# Fitting a minibinder to a Gemmata phosphatase

The surface covered by this binder is mostly loops, with exposed aromatic side chains among charged and polar ones. It belongs to a dual specificity protein phosphatase family protein from Gemmata, which the 74-residue minibinder meets with its first and third helices.

Target sequence: MAAPKEIVFMSQSRAEAYDPRPTDAIISITDRDKPPADLYRGWCAELRISFDDVNPIEFPVDPDEGLLEIQEEQIQQIATFVLSLPENCETVAVHCRFGQSRSAGVARAVCHHFGLYFPPDYDCFNNFVFTRVRDALRSKSGAELGAAPNPS

Starting binder: QRSPARSKRKRRPLKMRIRAFAAHFGAEDDPRFDELLKMLDDGADLEEIERLYEELADDYRAEWFRRRRARRQQ

Predicted structure:
């Protein structure tokens, strides 16, 4: 229902130092072998997920490496979270370890969905994360509306 | 957790990520990136490398968005 006005992405250190307003929501992405981020209280919504920064299409995952890309249930969790934001939500922050790749991929997909600006020449984002989250947002929005009056 | 093998496997993806970042921001000549890459090659502590990279990435990203904001106002 709510459409945020701004999407930002940042490193874990920046997210941990961020003192949220009651209108700020966060998606906290951590590596699978790391503890959860130590965030301030006061976010209007929080989603915590763990997956590694890999793109299995470009670099097939070797099972012996122990790294795991974003999974379908996590993709759906992000999409559901973003589509059920509180009415007062103005900003969605997304963080990962370095604020470079995973969080940027999510942020880009959310910006694309809501028609918000994302710098078109920023190319360090995880494209697998971007593509999967973008497609999930599109699918859930279409299914939730039934026959969308203006299918985009 | 499979400590030494798992830790070694994380170095190559991190090295590639650091190189891509430096290339994107035109920062290949900043000696701090060379230092991080050498630390990775030398087998230095991965948590220390990640901490230093996070700081460097934060600095570059903040400046990059500042410059882009300025260009959009022209």
């Amino acid at each position: 229902m709510a459409a945020p006005k701004e999407i930002v992405f940042m490193s874990q250190s920046r997210a941990e130092a961020y003192d949220p307003r009651p209108t700020d929501a966060i998606i906290s992405i951590t590596d699978r072998d790391k503890p959860p981020a130590d965030l301030y209280r006061g976010w209007c919504a929080e989603l915590r997920i763990s997956f590694d920064d890999v793109n299995p299409i470009e670099f097939p995952v070797d099972p012996d490496e122990g790294l795991l890309e974003i999974q379908e249930e996590q993709i759906q969790q992000i999409a559901t979270f973003v589509l059920s934001l509180p009415e007062n939500c103005e900003t969605v922050a997304v963080h990962c370890r370095f604020g470079q790749s995973r969080s940027a991929g999510v942020a880009r997909a959310v910006c694309h969905h809501f028609g918000l600006y994302f710098p078109p020449d920023y190319d360090c984002f995880n494209n697998f994360v971007f593509t999967r989250v973008r497609d999930a947002l599109r699918s859930k929005s279409g299914a939730e509306l039934g026959a969308a009056p203006n299918p985009s | 957790q499979r400590s030494p093998a798992r830790s070694k496997r994380k170095r190559r993806p991190l090295k590639m990520r650091i190189r891509a970042f430096a290339a994107h921001f035109g920062a290949e000549d900043d000696p701090r990136f060379d230092e991080l890459l050498k630390m990775l090659d030398d087998g230095a502590d991965l948590e220390e490398i990640e901490r230093l990279y996070e700081e460097l990435a934060d600095d570059y990203r903040a400046e990059w968005f500042r410059r882009r904001r300025a260009r959009r106002q022209q």

Every structure and binding outcome here comes from computation, not experiment. Each mutant is built on, and compared with, the parent sequence, meaning the best design so far. Target residues are marked as such; all others are the binder's.

## The central loop and its flanks

What do R17→L and W64→Y do, given that R17 pairs with target D53 and touches target F98 and Q100, while W64 rests on target P119, D121 and Y122? The modelled interaction gets much stronger, and both mutations are kept. L17 loses the salt bridge but retains the other contacts, and Y64 adds hydrogen bonds to target D121 and the Y122 backbone. Either the nonpolar fit or the new bonds could be responsible.

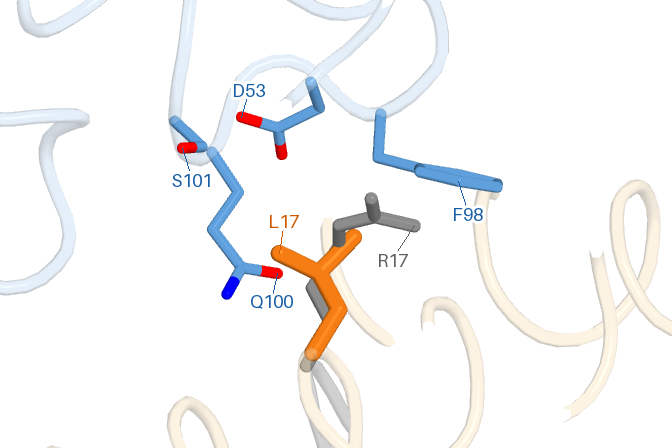
R17→L is shown with the old side chain gray, the new one orange, and target D53, F98 and Q100 blue. The close-ups each come from a single predicted structure, whose polar contacts are dashed; only those that persist from model to model count as bonds in the text.

R9 touches target D64 and E65, R61 meets target G99 and the F98 backbone, and A20 and Q73 lack steady partners. How do R9→V, A20→K, R61→L and Q73→L fare together? They are predicted to be beneficial and join the parent sequence. V9 reaches target L67, K20 meets target C124, and L61 lies against target G99 and Y122. Added nonpolar packing may help, though no single mutation can be credited.

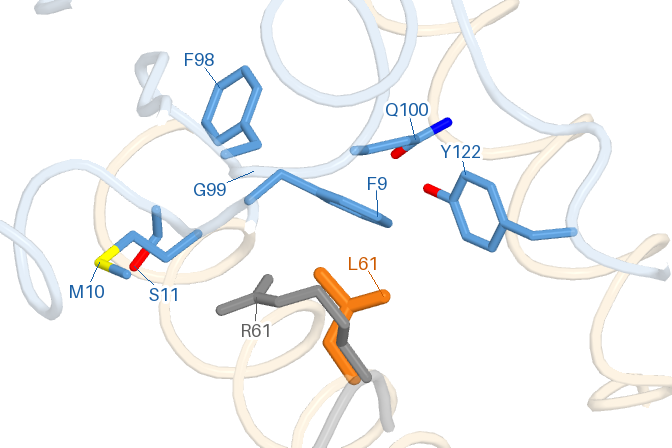
R61→L appears beside target F98, G99 and Y122.

What follows from M16→F, E54→K, D58→E and F65→Y? M16 touches target F59, E54 bonds to target S13 and R97, D58 meets target S11 and R14, and F65 touches target F9. The modelled interaction gets much weaker. Positions 16, 58 and 65 keep their partners, so suspicion falls on K54, which replaces the salt bridge to target R97 with a like charge.

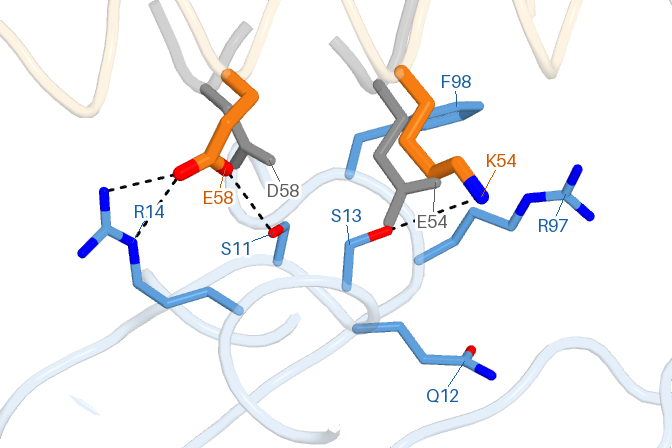
E54→K and D58→E face target S11, S13, R14 and R97.

## The rim of the interface

Does R68→N matter, when R68 forms a salt bridge with target D121? It is predicted to be neutral and is not kept. N68 hydrogen-bonds to target Y117 instead, perhaps an even trade.

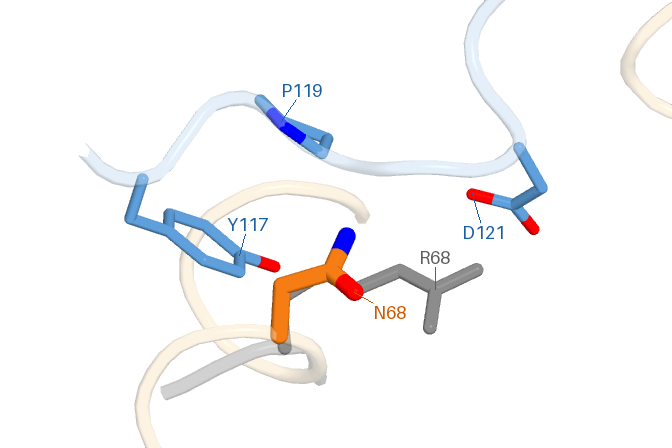
R68→N lies near target Y117, P119 and D121.

What about R2→K, in a loop where arginine only grazes target D33? The modelled interaction holds steady, and the parent sequence stands. K2 finds no lasting partner, suggesting there is little to lose here.

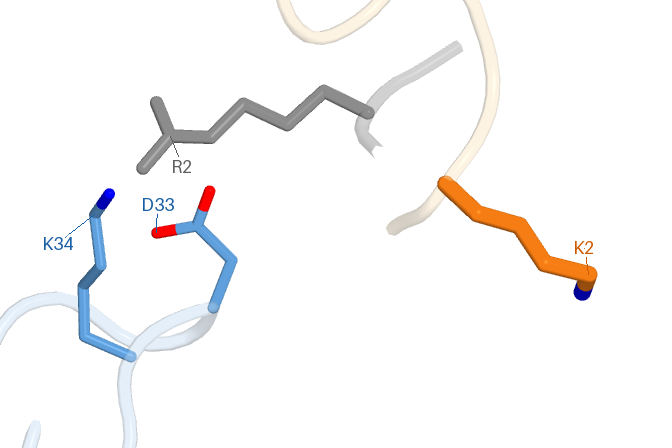
R2→K is drawn with target D33 and K34.

Would R2→L, making that glancing contact nonpolar, differ? The prediction is again neutral. L2 settles against target D33 while R6 stops doing so, which may cancel any gain.

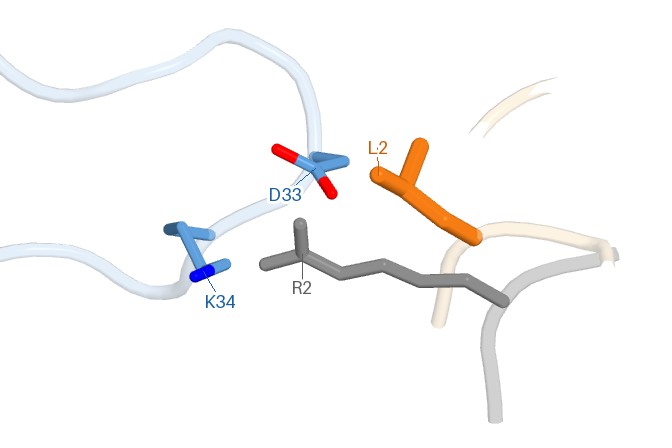
R2→L appears beside target D33 and K34.

And R2→E, which reverses the charge beside target D33? Predicted binding is essentially unchanged, so R2 stays. E2 pairs with target K34, but repulsion from target D33 plausibly offsets that attraction.

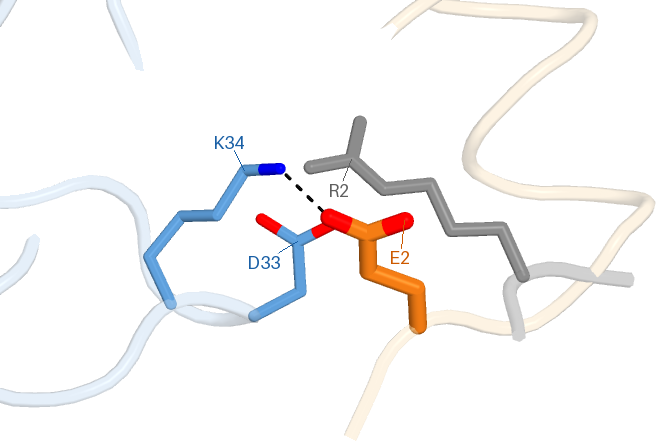
R2→E sits near target D33 and K34.

How does H24→Q fare, where histidine touches target Y122 and C124 and hydrogen-bonds to target D123? It is predicted to be neutral and is left behind. Q24 bonds to the target backbone at D121, D123 and C124 with similar packing, so either polar side chain seems to serve.

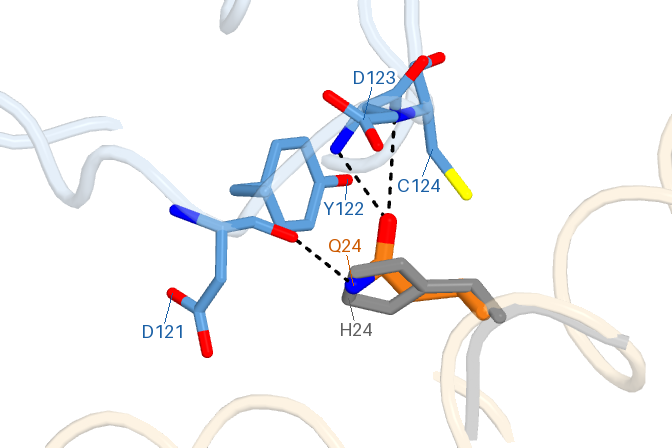
H24→Q faces target D121 through C124.

## Around target F98 and Q100

M16 rests on target F59, and L17 on target F98 and Q100. What comes of M16→L with L17→F? The pair is predicted to be strongly deleterious. L16 keeps its partner, but F17 touches target D53 instead and loses the backbone hydrogen bond to target Q100. The rigid ring probably cannot fit where leucine does.

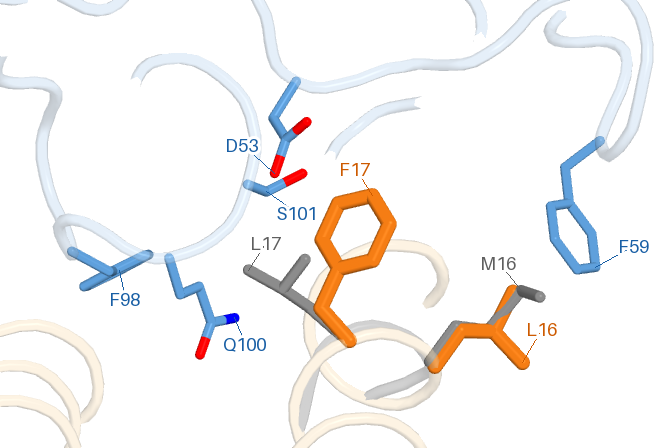
L17→F and M16→L appear with target D53, F59, F98 and Q100.

What happens with F21→M, E50→H, D58→S and R72→Q? F21 touches target Q100, E50 pairs with target K34 and R97, D58 hydrogen-bonds to target S11, and R72 touches target Y117. The modelled interaction gets weaker. M21 and Q72 retain their partners, whereas H50 loses the salt bridges and S58 the hydrogen bond. Removing acids from this basic patch is the likely cost.

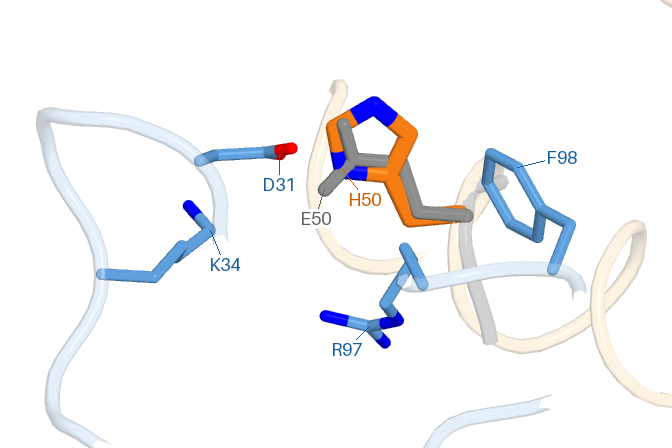
E50→H sits among target D31, K34, R97 and F98.

Y53 lies against target F98 and hydrogen-bonds to target Q100, so what does Y53→W do? It greatly weakens the modelled interaction. W53 touches both residues but lacks the hydrogen bond, and L17 loses its contact with target F98 and its backbone bond to target Q100. The larger ring appears to disturb its neighbours.

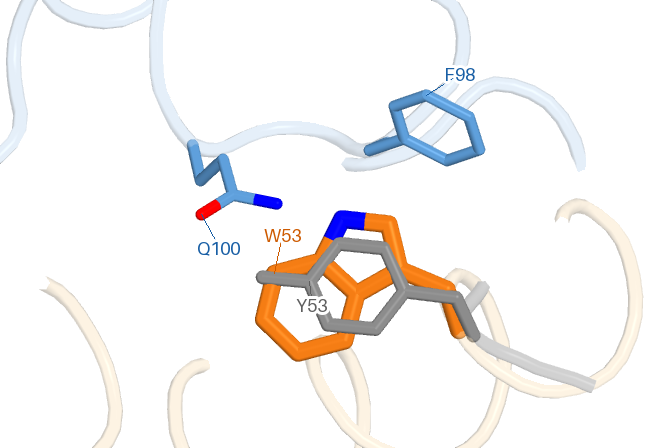
Y53→W is shown beside target F98 and Q100.

How do L14→S and L61→M fare, when L14 covers target F98 and L61 meets target G99 and Y122? They are predicted to be strongly deleterious. The mutant cannot be placed reliably on the target, so contacts offer no explanation. Losing nonpolar cover at position 14 is one possibility, but methionine may contribute.

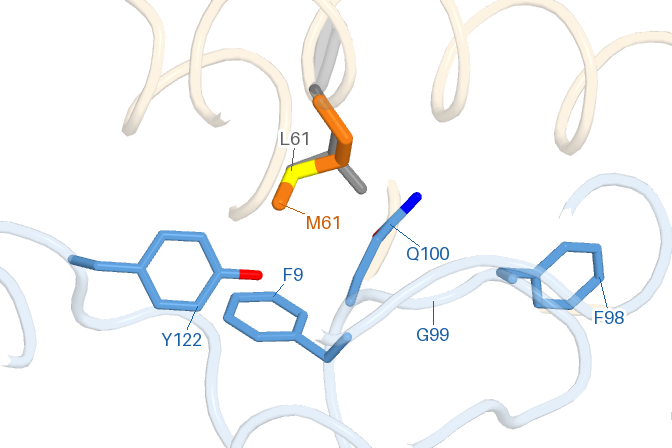
L61→M is drawn with target F98, G99 and Y122.

What of R2→I, V9→A, M16→I and H24→Q, whose original residues meet target D33, L67, F59 and Y122 through C124, respectively? The modelled interaction stays about level, and none is adopted. Each replacement keeps its neighbours, and A9 also reaches target E65, suggesting that these positions are tolerant.

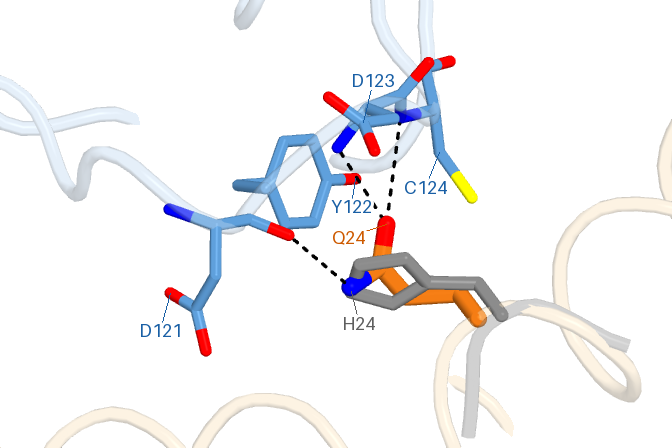
H24→Q appears alongside target D121 through C124.

Does L17→D alter things, putting an acid where leucine touches target F98 and Q100? The mutation is predicted to be deleterious. D17 still holds target Q100 but leaves target F98 and sits near the negative target D53. Lost packing and charge repulsion probably both count.

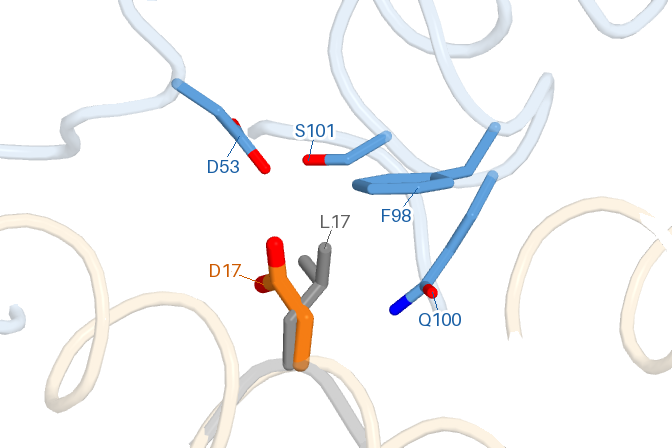
L17→D lies among target D53, F98 and Q100.

## The target's acidic loops

P13 only brushes target L67; what does P13→Q bring? The modelled interaction gets stronger, and Q13 enters the parent sequence. It hydrogen-bonds to the backbone of target D53 and lies against target F59 and L67, while R12 gains a salt bridge to target E65. Glutamine's reach likely helps, and removing proline may also steady the first helix.

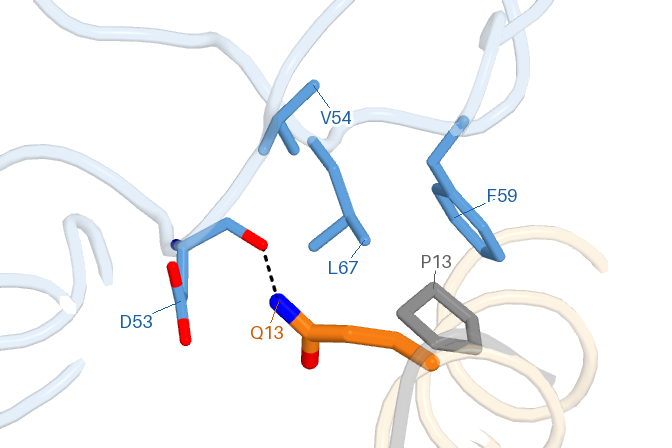
P13→Q faces target D53, V54, F59 and L67.

What results from A5→N, R6→L, Y64→L and R68→Y? A5 touches target E65, R6 pairs with target D33 and D52, Y64 hydrogen-bonds to target D121, and R68 touches target P119. The combination is predicted to be neutral and is not kept. N5 makes little contact, and positions 6 and 64 lose their polar bonds. L6 packing against target G66 and L67, and Y68 bonding to the target Y117 backbone, may compensate.

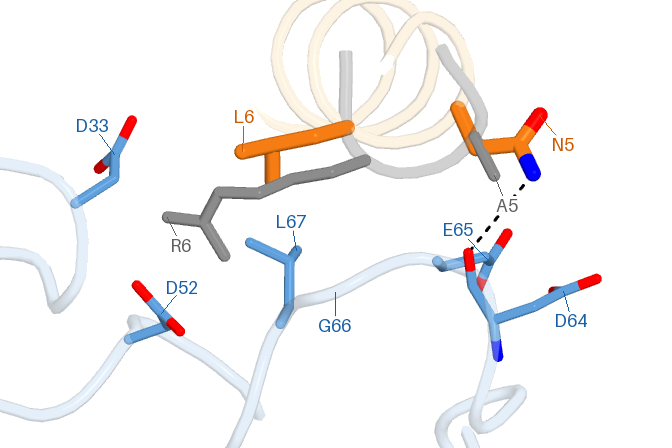
R6→L and A5→N appear with target D33, D52, E65 and L67.

Does A5→K, at the alanine touching target E65, make a difference? Predicted binding hardly moves, so A5 remains. K5 forms a salt bridge with target D64, perhaps too exposed to water to add much.

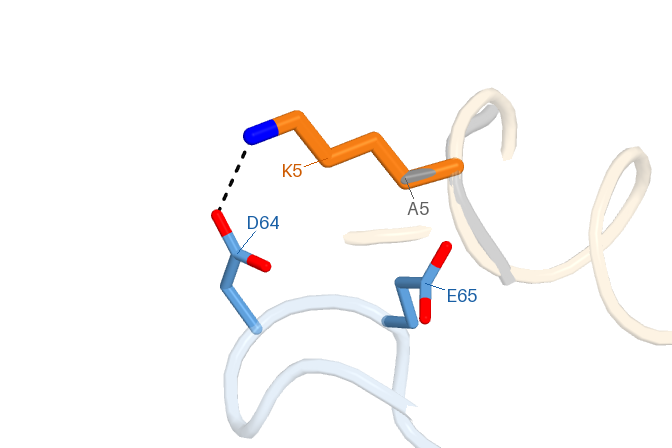
A5→K sits beside target D64 and E65.

## The whole interface

The best design carries R9→V, P13→Q, R17→L, A20→K, R61→L, W64→Y and Q73→L, and its modelled interaction is much stronger than the starting binder's.

Final binder: QRSPARSKVKRRQLKMLIRKFAAHFGAEDDPRFDELLKMLDDGADLEEIERLYEELADDYLAEYFRRRRARRLQ

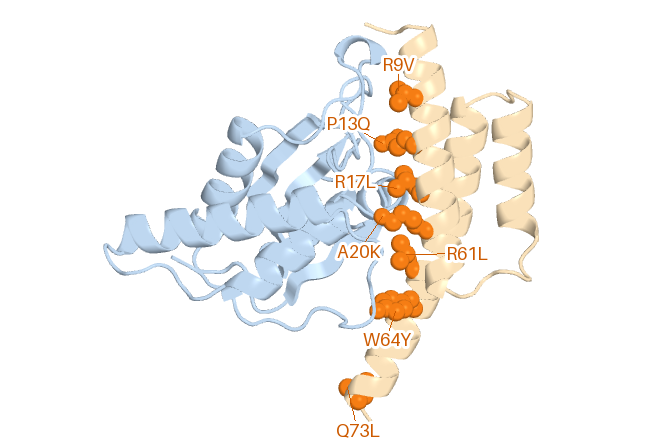
The final complex shows the target in pale blue, the binder in pale orange and the mutated side chains as orange spheres.

The predictions favor closely fitted packing around target F98, G99 and Q100: leucine at binder positions 14, 17 and 61, and tyrosine at 53, which also supplies a hydrogen bond. Beside this core they favor acids at 50, 54 and 58, facing target K34, R97, S11, S13 and R14. Glutamine is preferred to proline at 13, where it reaches the target backbone. The evidence for 13, 17 and 53 includes single mutations; the rest is inferred from combinations.

Positions 2, 5, 24 and 68 appear permissive, and extra salt bridges at 2 or 5 bring no predicted gain. The predictions argue against tryptophan at 53 and aspartate at 17, and less directly against a bulky ring at 17, replacing the leucines at 14 and 61 together, or removing or reversing the negative charges that face target R97.